Mutating a nanobody against a bacterial GYD family protein

The starting design is a 120-residue nanobody (VHH) set against a largely helical surface of its target, a bacterial GYD family protein. All structures and binding outcomes here are computed by prediction rather than measured. Residues are numbered sequentially along each chain, not by an antibody scheme.

Target: MPTYISLINFTQKGAEAIKDGPKRLDAAKQRLRDAGAEMKAFYLVTGQYDAVSIIEAPNDEVATKLAMGTAALGFVRTQTCRAFAEDDYRKMAASL

Starting design: QVQLQESGGGLVQPGGSLRLSCAASGSIFSFVLLGWYRQDPGKGRELVALINNLGEIYYAGSVKGRFTISRDNAKNTVYLEMSSLKPEDTAVYYCNAERAIDDFYREEFWGQGTQVTVSS

Backbone model:
Amino acid sequence: MPTYISLINFTQKGAEAIKDGPKRLDAAKQRLRDAGAEMKAFYLVTGQYDAVSIIEAPNDEVATKLAMGTAALGFVRTQTCRAFAEDDYRKMAASL
Amino acid sequence: QVQLQESGGGLVQPGGSLRLSCAASGSIFSFVLLGWYRQDPGKGRELVALINNLGEIYYAGSVKGRFTISRDNAKNTVYLEMSSLKPEDTAVYYCNAERAIDDFYREEFWGQGTQVTVSS
Repeated sequence: MPTYISLINFTQKGAEAIKDGPKRLDAAKQRLRDAGAEMKAFYLVTGQYDAVSIIEAPNDEVATKLAMGTAALGFVRTQTCRAFAEDDYRKMAASL
Repeated sequence: QVQLQESGGGLVQPGGSLRLSCAASGSIFSFVLLGWYRQDPGKGRELVALINNLGEIYYAGSVKGRFTISRDNAKNTVYLEMSSLKPEDTAVYYCNAERAIDDFYREEFWGQGTQVTVSS
């Protein structure tokens, strides 16, 4: 199943409701499962982003719909990247 | 209860154009995600286009550059402008909408579908 990296920033609304953040994360995990996807990891991070999550989803359409719906709730802004594991990267490089 | 009703389907020649409309019985201003799907008989529904309340838009690769999704909040309507239609665009087209119930959950609504047939 394809892997995606979600780069996350909290909006002002999200920061004001930060105490509900874990509950929103649990609801997001369930929405992913309901769509045939799975959150494999979540990290609160330092730097230009506030959090990073690792997601597996069946295809780009499912991943995109999930990301657009999450952003539309207004608590976070996300950038979603299709990711290739090291083994995939090595195979792609070897075939150049 | 929200109801979605599609219209604008029909028979069209290859290369032709159609405009699909989806009217909501409630304000689409309250919807966080709106979209169009299509389905051939005996197959699953295929995502065609999405628009959210932030104005972000997604198109499936097979329709990008030929189809345009838009919304008119005053008329409670979402549109799909289809151009350069091909026989493979033949399908039942379904309107889909999601509304936030609270900060955590969303509910989803589907229309009944409108047939688009592209054939000479």

The binder's CDR1 and CDR2 loops lie against target Met68, Ala71 and Ala72, while CDR3 reaches across to target Asp20, Lys23, Arg24, Ala27, Arg31, Leu73 and Phe75. Target Lys65 receives a hydrogen bond from binder Tyr37 and salt bridges from binder Glu98 and Glu108. Every mutation is made in the binder and compared with the reference, the best design so far.

1. The mutation p.Tyr58His replaces a CDR2 ring that rests on target Glu61 and Thr64. Prediction places it about level with the reference, which stands. Histidine keeps only the Thr64 contact, and binder Asn96 gains a hydrogen bond to target Lys65. A smaller ring appears adequate here.

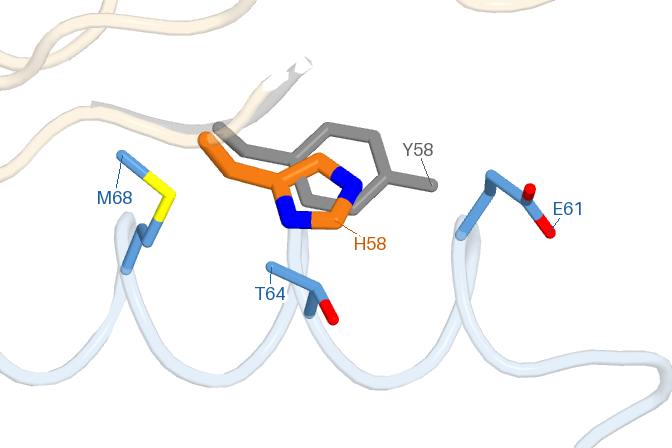
Close-up of p.Tyr58His with target Glu61, Thr64 and Met68, showing the old side chain in gray, the new one in orange and target residues in blue. Each close-up shows one of several predicted models, with close polar atoms joined by dashes; the discussion ignores those that don't recur across predictions.

2. In CDR2, p.Glu56Asp shortens an acid that grazes target Met68 and Ala71. Predicted binding strength seems about the same, so the reference is kept. Aspartate forms a salt bridge with target Arg77, and the Asn96 hydrogen bond appears again. Such pairings may yield little because charged groups must shed water to form them.

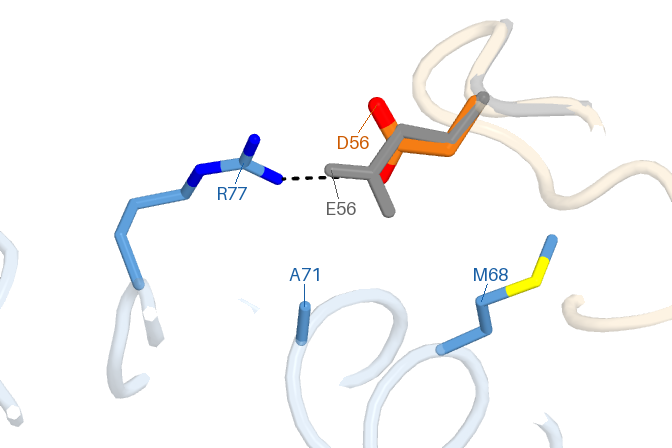
The p.Glu56Asp site with target Met68, Ala71 and Arg77.

3. Leu54 of CDR2 packs against target Ala71 and Ala72, and p.Leu54Tyr makes it aromatic. In this binder, the mutation sharply reduces predicted binding and is dropped. No reliable pose emerges. The two alanines offer a shallow nonpolar surface that may suit leucine better than a long, rigid ring with a polar tip.

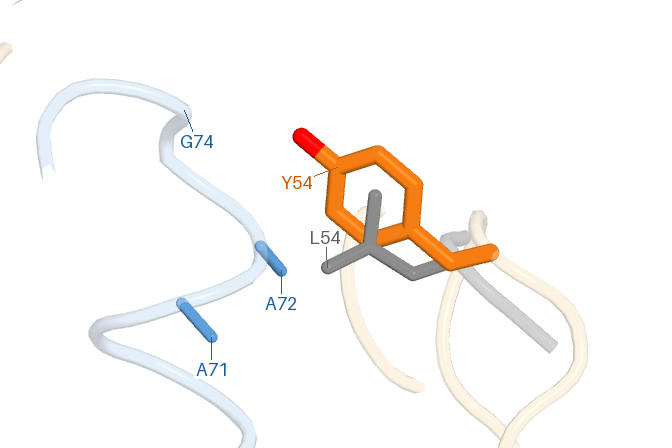
The p.Leu54Tyr variant overlaid on the reference pose, with target Ala71, Ala72 and Gly74.

4. The mutation p.Arg106Gln neutralizes a CDR3 residue that touches target Arg31, Gly69 and Leu73 and hydrogen-bonds to the Gly69 backbone. It makes predicted binding little different, and the reference stays. Glutamine touches only Leu73. Relief of the repulsion between the two arginines may offset the lost contacts.

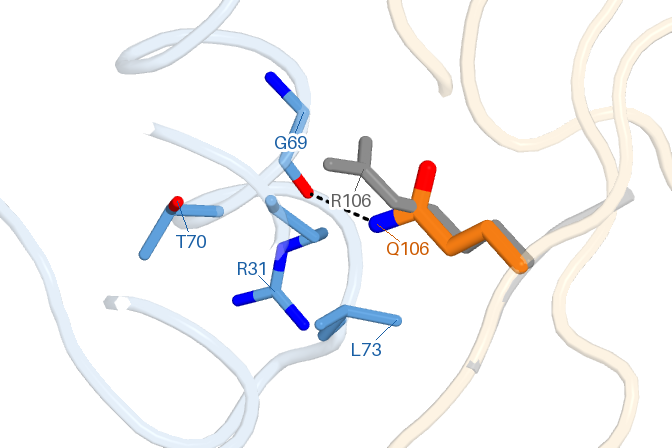
The p.Arg106Gln site with target Arg31, Gly69 and Leu73.

5. In CDR3, p.Asn96Gly removes a side chain that only brushes target Lys65. All told, the variant is expected to bind much as the reference does and is not adopted. Glycine makes no consistent target contact, suggesting that the lysine's other partners suffice.

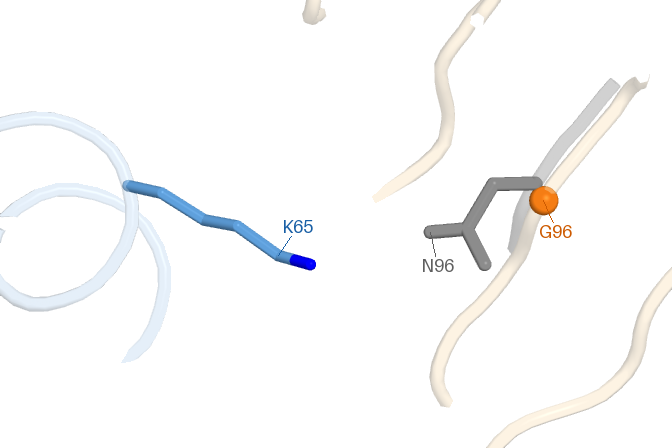
The p.Asn96Gly site with target Lys65.

6. The pair p.Leu33Thr + p.Glu108Asp shortens both a CDR1 residue lying against target Lys65 and Met68 and a CDR3 acid paired with that lysine. Against the reference, it likely loses heavily on predicted binding and is discarded. The binder has no dependable placement. Threonine offers less nonpolar surface and aspartate less reach, but their effects cannot be separated.

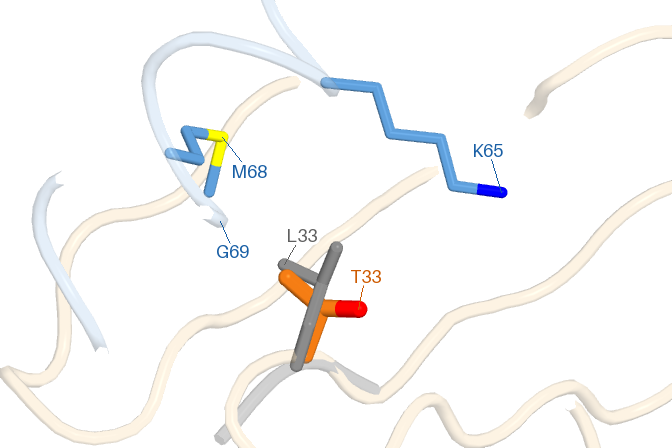
The p.Leu33Thr site overlaid on the reference pose, with target Lys65, Met68 and Gly69.

7. With p.Leu54Phe, a ring lacking a hydroxyl replaces the CDR2 leucine on target Ala71 and Ala72. Prediction places it below the reference, which is retained. Phenylalanine keeps both contacts and adds target Gly74, so touching more residues is no guarantee of fit. Ring shape probably carries a cost, which tyrosine's hydroxyl compounds.

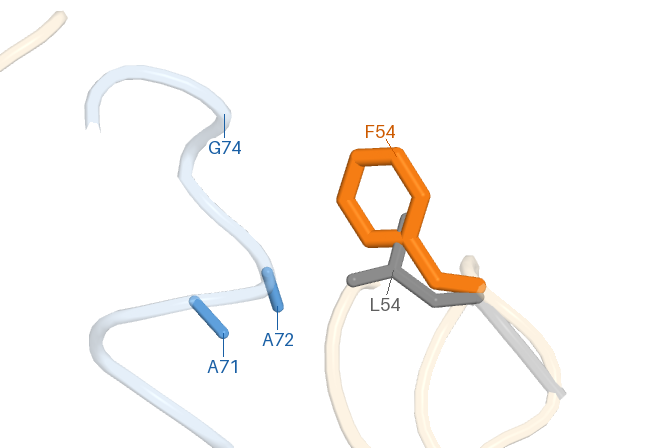
The p.Leu54Phe site with target Ala71, Ala72 and Gly74.

8. The pair p.Ala100Leu + p.Asp103Glu enlarges two CDR3 residues, the first just reaching target Leu73 and the second resting on target Phe75. Predicted binding strength seems far lower, and neither mutation is kept. Leu100 packs against Leu73. Glu103 retains Phe75 and forms a salt bridge with target Arg24, but also nears target Asp20. Either that repulsion or crowding at position 100 could be responsible.

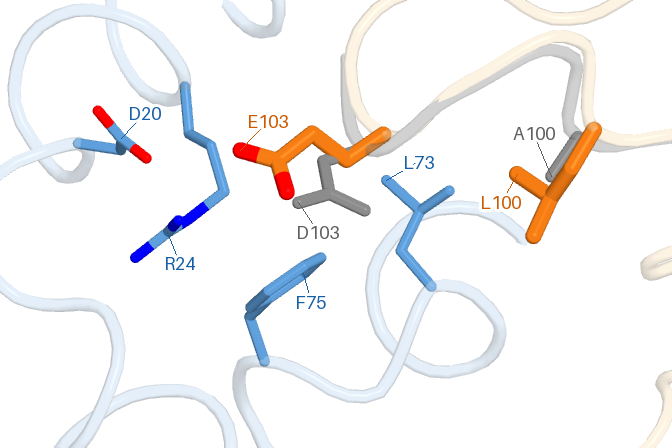
The p.Ala100Leu + p.Asp103Glu sites with target Asp20, Arg24, Leu73 and Phe75.

9. The mutation p.Arg106Lys preserves the positive charge of the CDR3 residue beside target Arg31, Gly69 and Leu73. It does not appreciably alter predicted binding, so arginine remains. Lysine still touches Leu73 and the like-charged Arg31 but loses Gly69. As with glutamine, the backbone hydrogen bond seems dispensable.

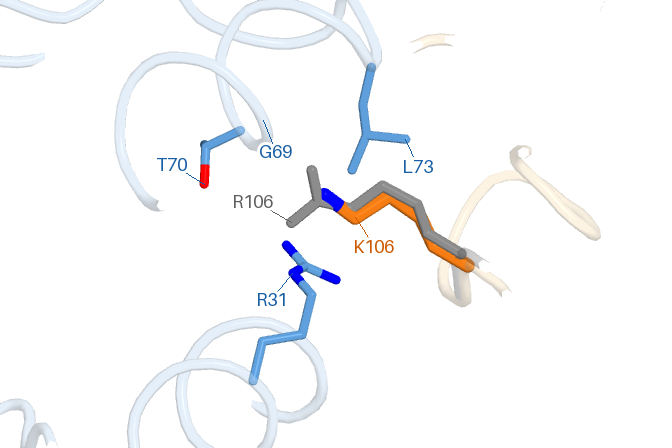
The p.Arg106Lys site with target Arg31, Gly69 and Leu73.

10. Asn53 of CDR2 touches target Ala72 and hydrogen-bonds to its backbone, and p.Asn53Ile makes it nonpolar. The mutation makes predicted binding much weaker and is set aside. The complex is not modelled with confidence. Isoleucine's side chain cannot supply the hydrogen bond, and its branching may also disturb the loop.

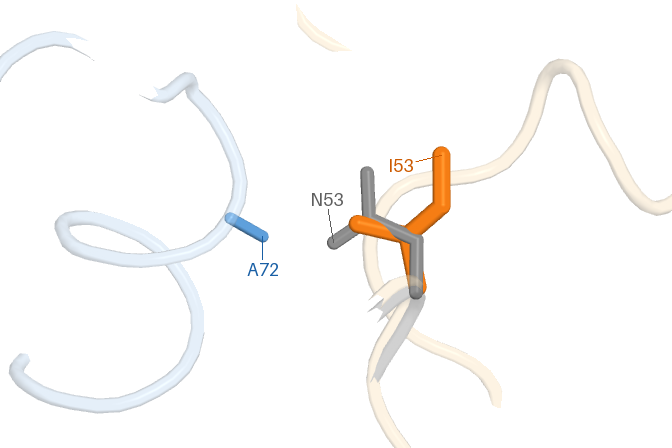
The p.Asn53Ile variant overlaid on the reference pose, with target Ala72.

11. In CDR3, p.Ala100Trp puts the largest side chain where alanine skims target Leu73. All told, the variant is expected to bind far more weakly, and the reference holds. Tryptophan contacts target Arg31 and Leu73, while the surrounding loop changes partners. Binder Phe104 leaves target Asp20 and Arg24 for Ala27, binder Asp103 gains a backbone hydrogen bond to Arg31, and binder Arg106 no longer brings its charge near Arg31. Bulk here probably displaces CDR3, as leucine may also have done.

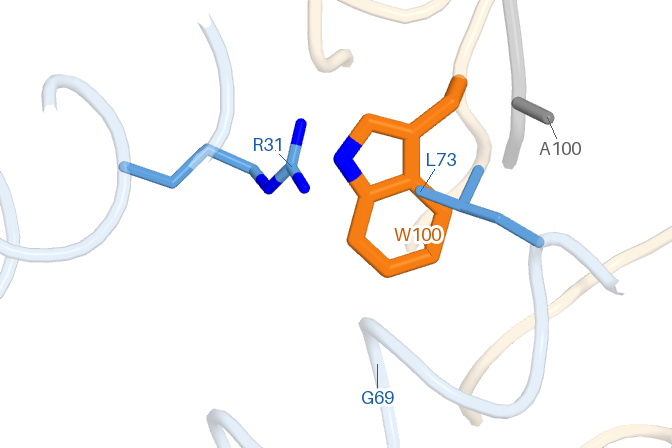
The p.Ala100Trp site with target Arg31, Gly69 and Leu73.

12. The mutation p.Glu56Ile puts a hydrophobic residue in place of the CDR2 acid that lightly touches target Met68 and Ala71. Against the reference, it likely loses by a wide margin in predicted binding and is rejected. No convincing pose is found. The sparse original contacts do not explain this, though the tolerance of aspartate suggests a preference for an acidic or polar residue.

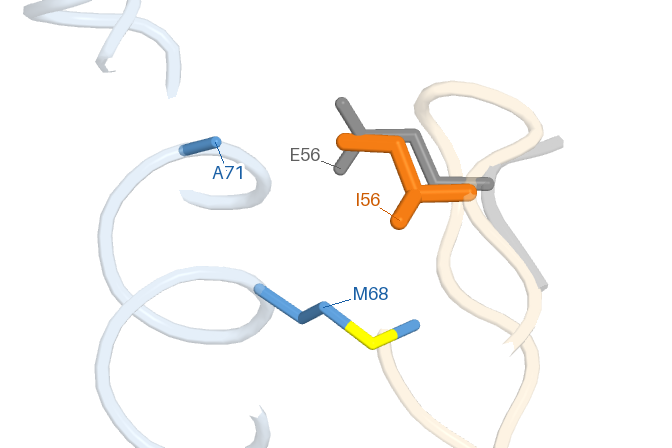
The p.Glu56Ile variant overlaid on the reference pose, with target Met68 and Ala71.

13. In CDR1, p.Leu33Tyr enlarges the residue packed against target Lys65 and Met68. Prediction places it far below the reference, so leucine stays. The binder's position becomes uncertain. Leucine probably fits closely against the nonpolar stretches of both side chains, leaving little room for a ring.

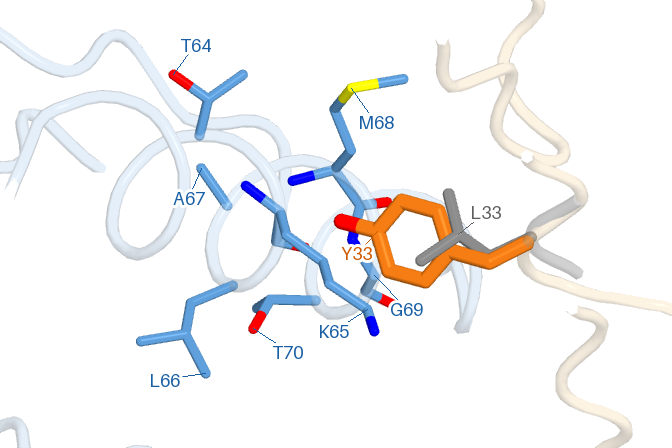
The p.Leu33Tyr variant overlaid on the reference pose, with target residues Thr64 through Thr70.

14. The mutation p.Leu34His alters a CDR1 residue with no consistent target contact. Predicted binding strength seems higher, and this design becomes the reference. Histidine likewise stays off the target. Binder Asn96 gains its hydrogen bond to target Lys65, but that also occurred without benefit in designs 1 and 2. The contacts leave the gain unexplained, and an indirect effect on loop shape is only a possibility.

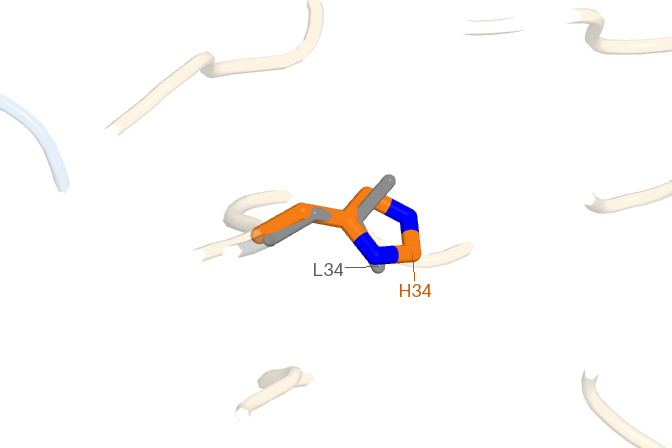
The p.Leu34His site, with no target residue near enough to be drawn.

15. The pair p.Val32Ile + p.Arg106Val changes a CDR1 residue on target Ala72 and the CDR3 arginine touching target Arg31, Gly69 and Leu73. In this binder, the pair boosts predicted binding, and both mutations join His34 in the reference. Ile32 reaches Leu73 as well as Ala72, while Val106 packs against Arg31 and Leu73 without charge repulsion. Better nonpolar cover of Leu73 is a plausible cause, although neither mutation can be credited alone.

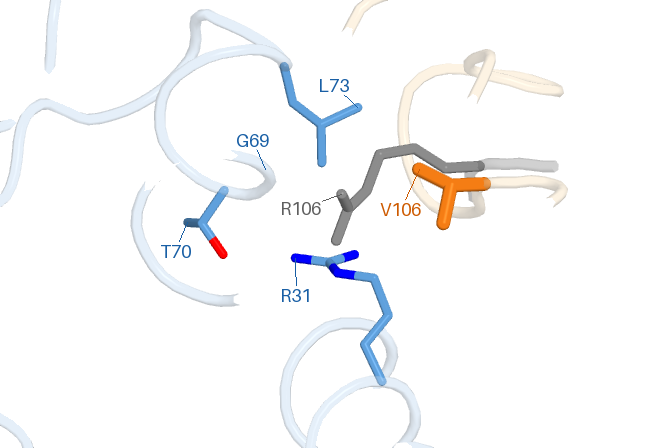
The p.Arg106Val site with target Arg31, Gly69 and Leu73.

16. In CDR3, p.Phe104Tyr adds a hydroxyl to the ring lying against target Asp20, Lys23 and Arg24. It makes predicted binding essentially no different, and phenylalanine is kept. Tyrosine loses Asp20 but retains the other two contacts and the residue's backbone hydrogen bond to target Arg31. The ring probably does the packing, with little help from the hydroxyl.

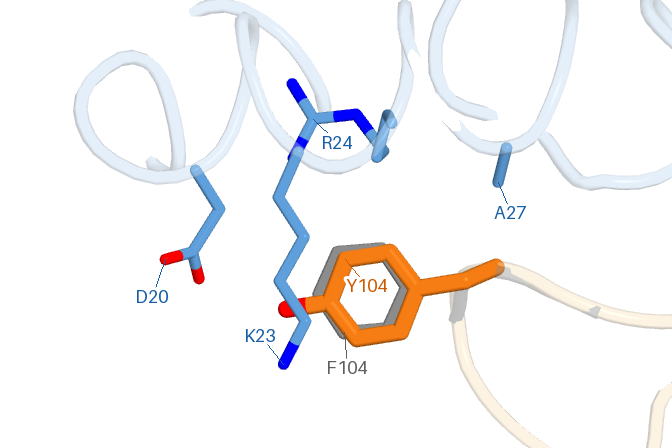
The p.Phe104Tyr site with target Asp20, Lys23, Arg24 and Ala27.

17. The mutation p.Glu98Trp replaces a CDR3 acid salt-bridged to target Lys65 with a large aromatic residue. All told, the variant is expected to bind more strongly and becomes the reference. Tryptophan packs against target Arg31, Lys65 and Gly69. Glycine, having no side chain, probably leaves room for the ring, which suits the long stems of arginine and lysine. Binder Glu108 still pairs with Lys65, perhaps making a second salt bridge expendable.

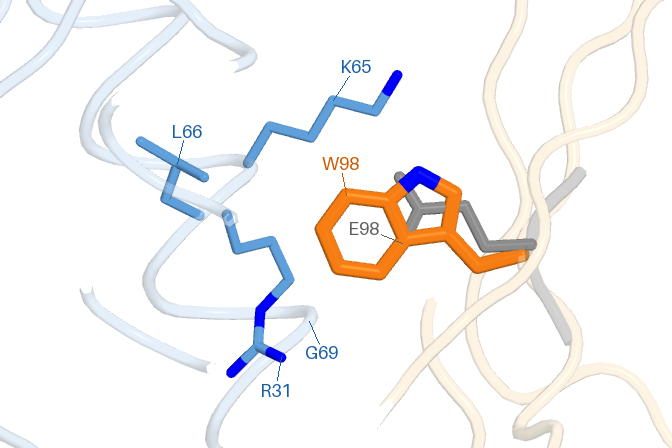
The p.Glu98Trp site with target Arg31, Lys65 and Gly69.

18. The pair p.Leu33His + p.Asn52Asp changes the CDR1 leucine on target Lys65 and Met68, along with a CDR2 asparagine that touches target Met68 and Ala72 and hydrogen-bonds to the Met68 backbone. Against the reference, it likely loses greatly on predicted binding and is not retained. No trustworthy pose results. Histidine brings polarity to a nonpolar contact, and charged aspartate cannot donate a side-chain hydrogen bond, so either may be at fault.

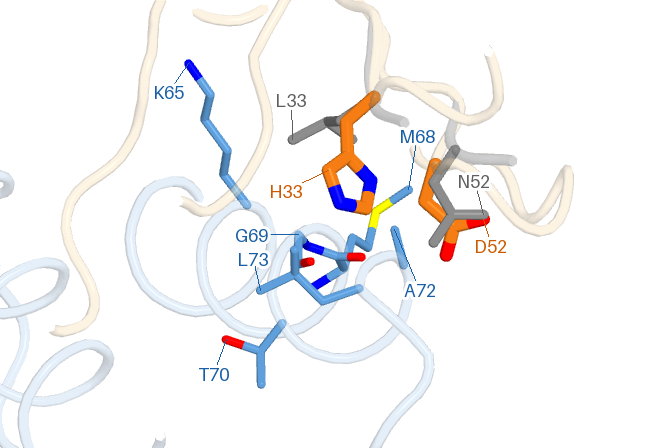
The p.Leu33His + p.Asn52Asp variant overlaid on the reference pose, with target Lys65, Met68, Gly69 and Ala72.

The best overall is design 17, which carries p.Val32Ile + p.Leu34His + p.Glu98Trp + p.Arg106Val. It is predicted to bind far better than the starting design, with a confidently modelled interface.

Final design: QVQLQESGGGLVQPGGSLRLSCAASGSIFSFILHGWYRQDPGKGRELVALINNLGEIYYAGSVKGRFTISRDNAKNTVYLEMSSLKPEDTAVYYCNAWRAIDDFYVEEFWGQGTQVTVSS

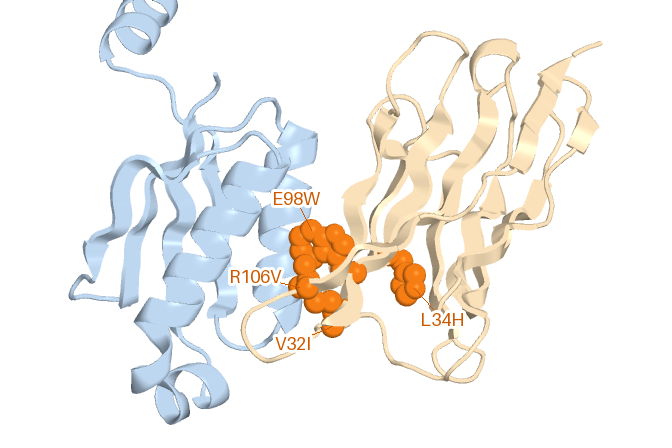
The whole final complex, with the target in pale blue, the binder in pale orange and side chains that differ from the start as orange spheres.

The predictions favor a binder that fits closely along the target helix from Lys65 to Leu73. Leucines at binder positions 33 and 50 cover target Lys65 and Met68, and another at 54 covers target Ala71 and Ala72. Asparagines at binder 52 and 53 hydrogen-bond to the helix backbone, while binder Tyr37, Asn96 and Glu108 give Lys65 polar partners. Also favored are tryptophan at binder 98, over target Gly69, and the combination of Ile32 and Val106 around target Leu73. Binder His34 helps without an evident contact, and position 104 accepts phenylalanine or tyrosine against target Lys23 and Arg24.

The predictions disfavor aromatic rings at binder 54, bulk at 100, and isoleucine in place of Asn53 or the acid at 56. Binder Leu33 is best left alone, since every design that changes it fares much worse, although only tyrosine is tested singly. On this surface, well-fitted packing appears to count for more than added salt bridges.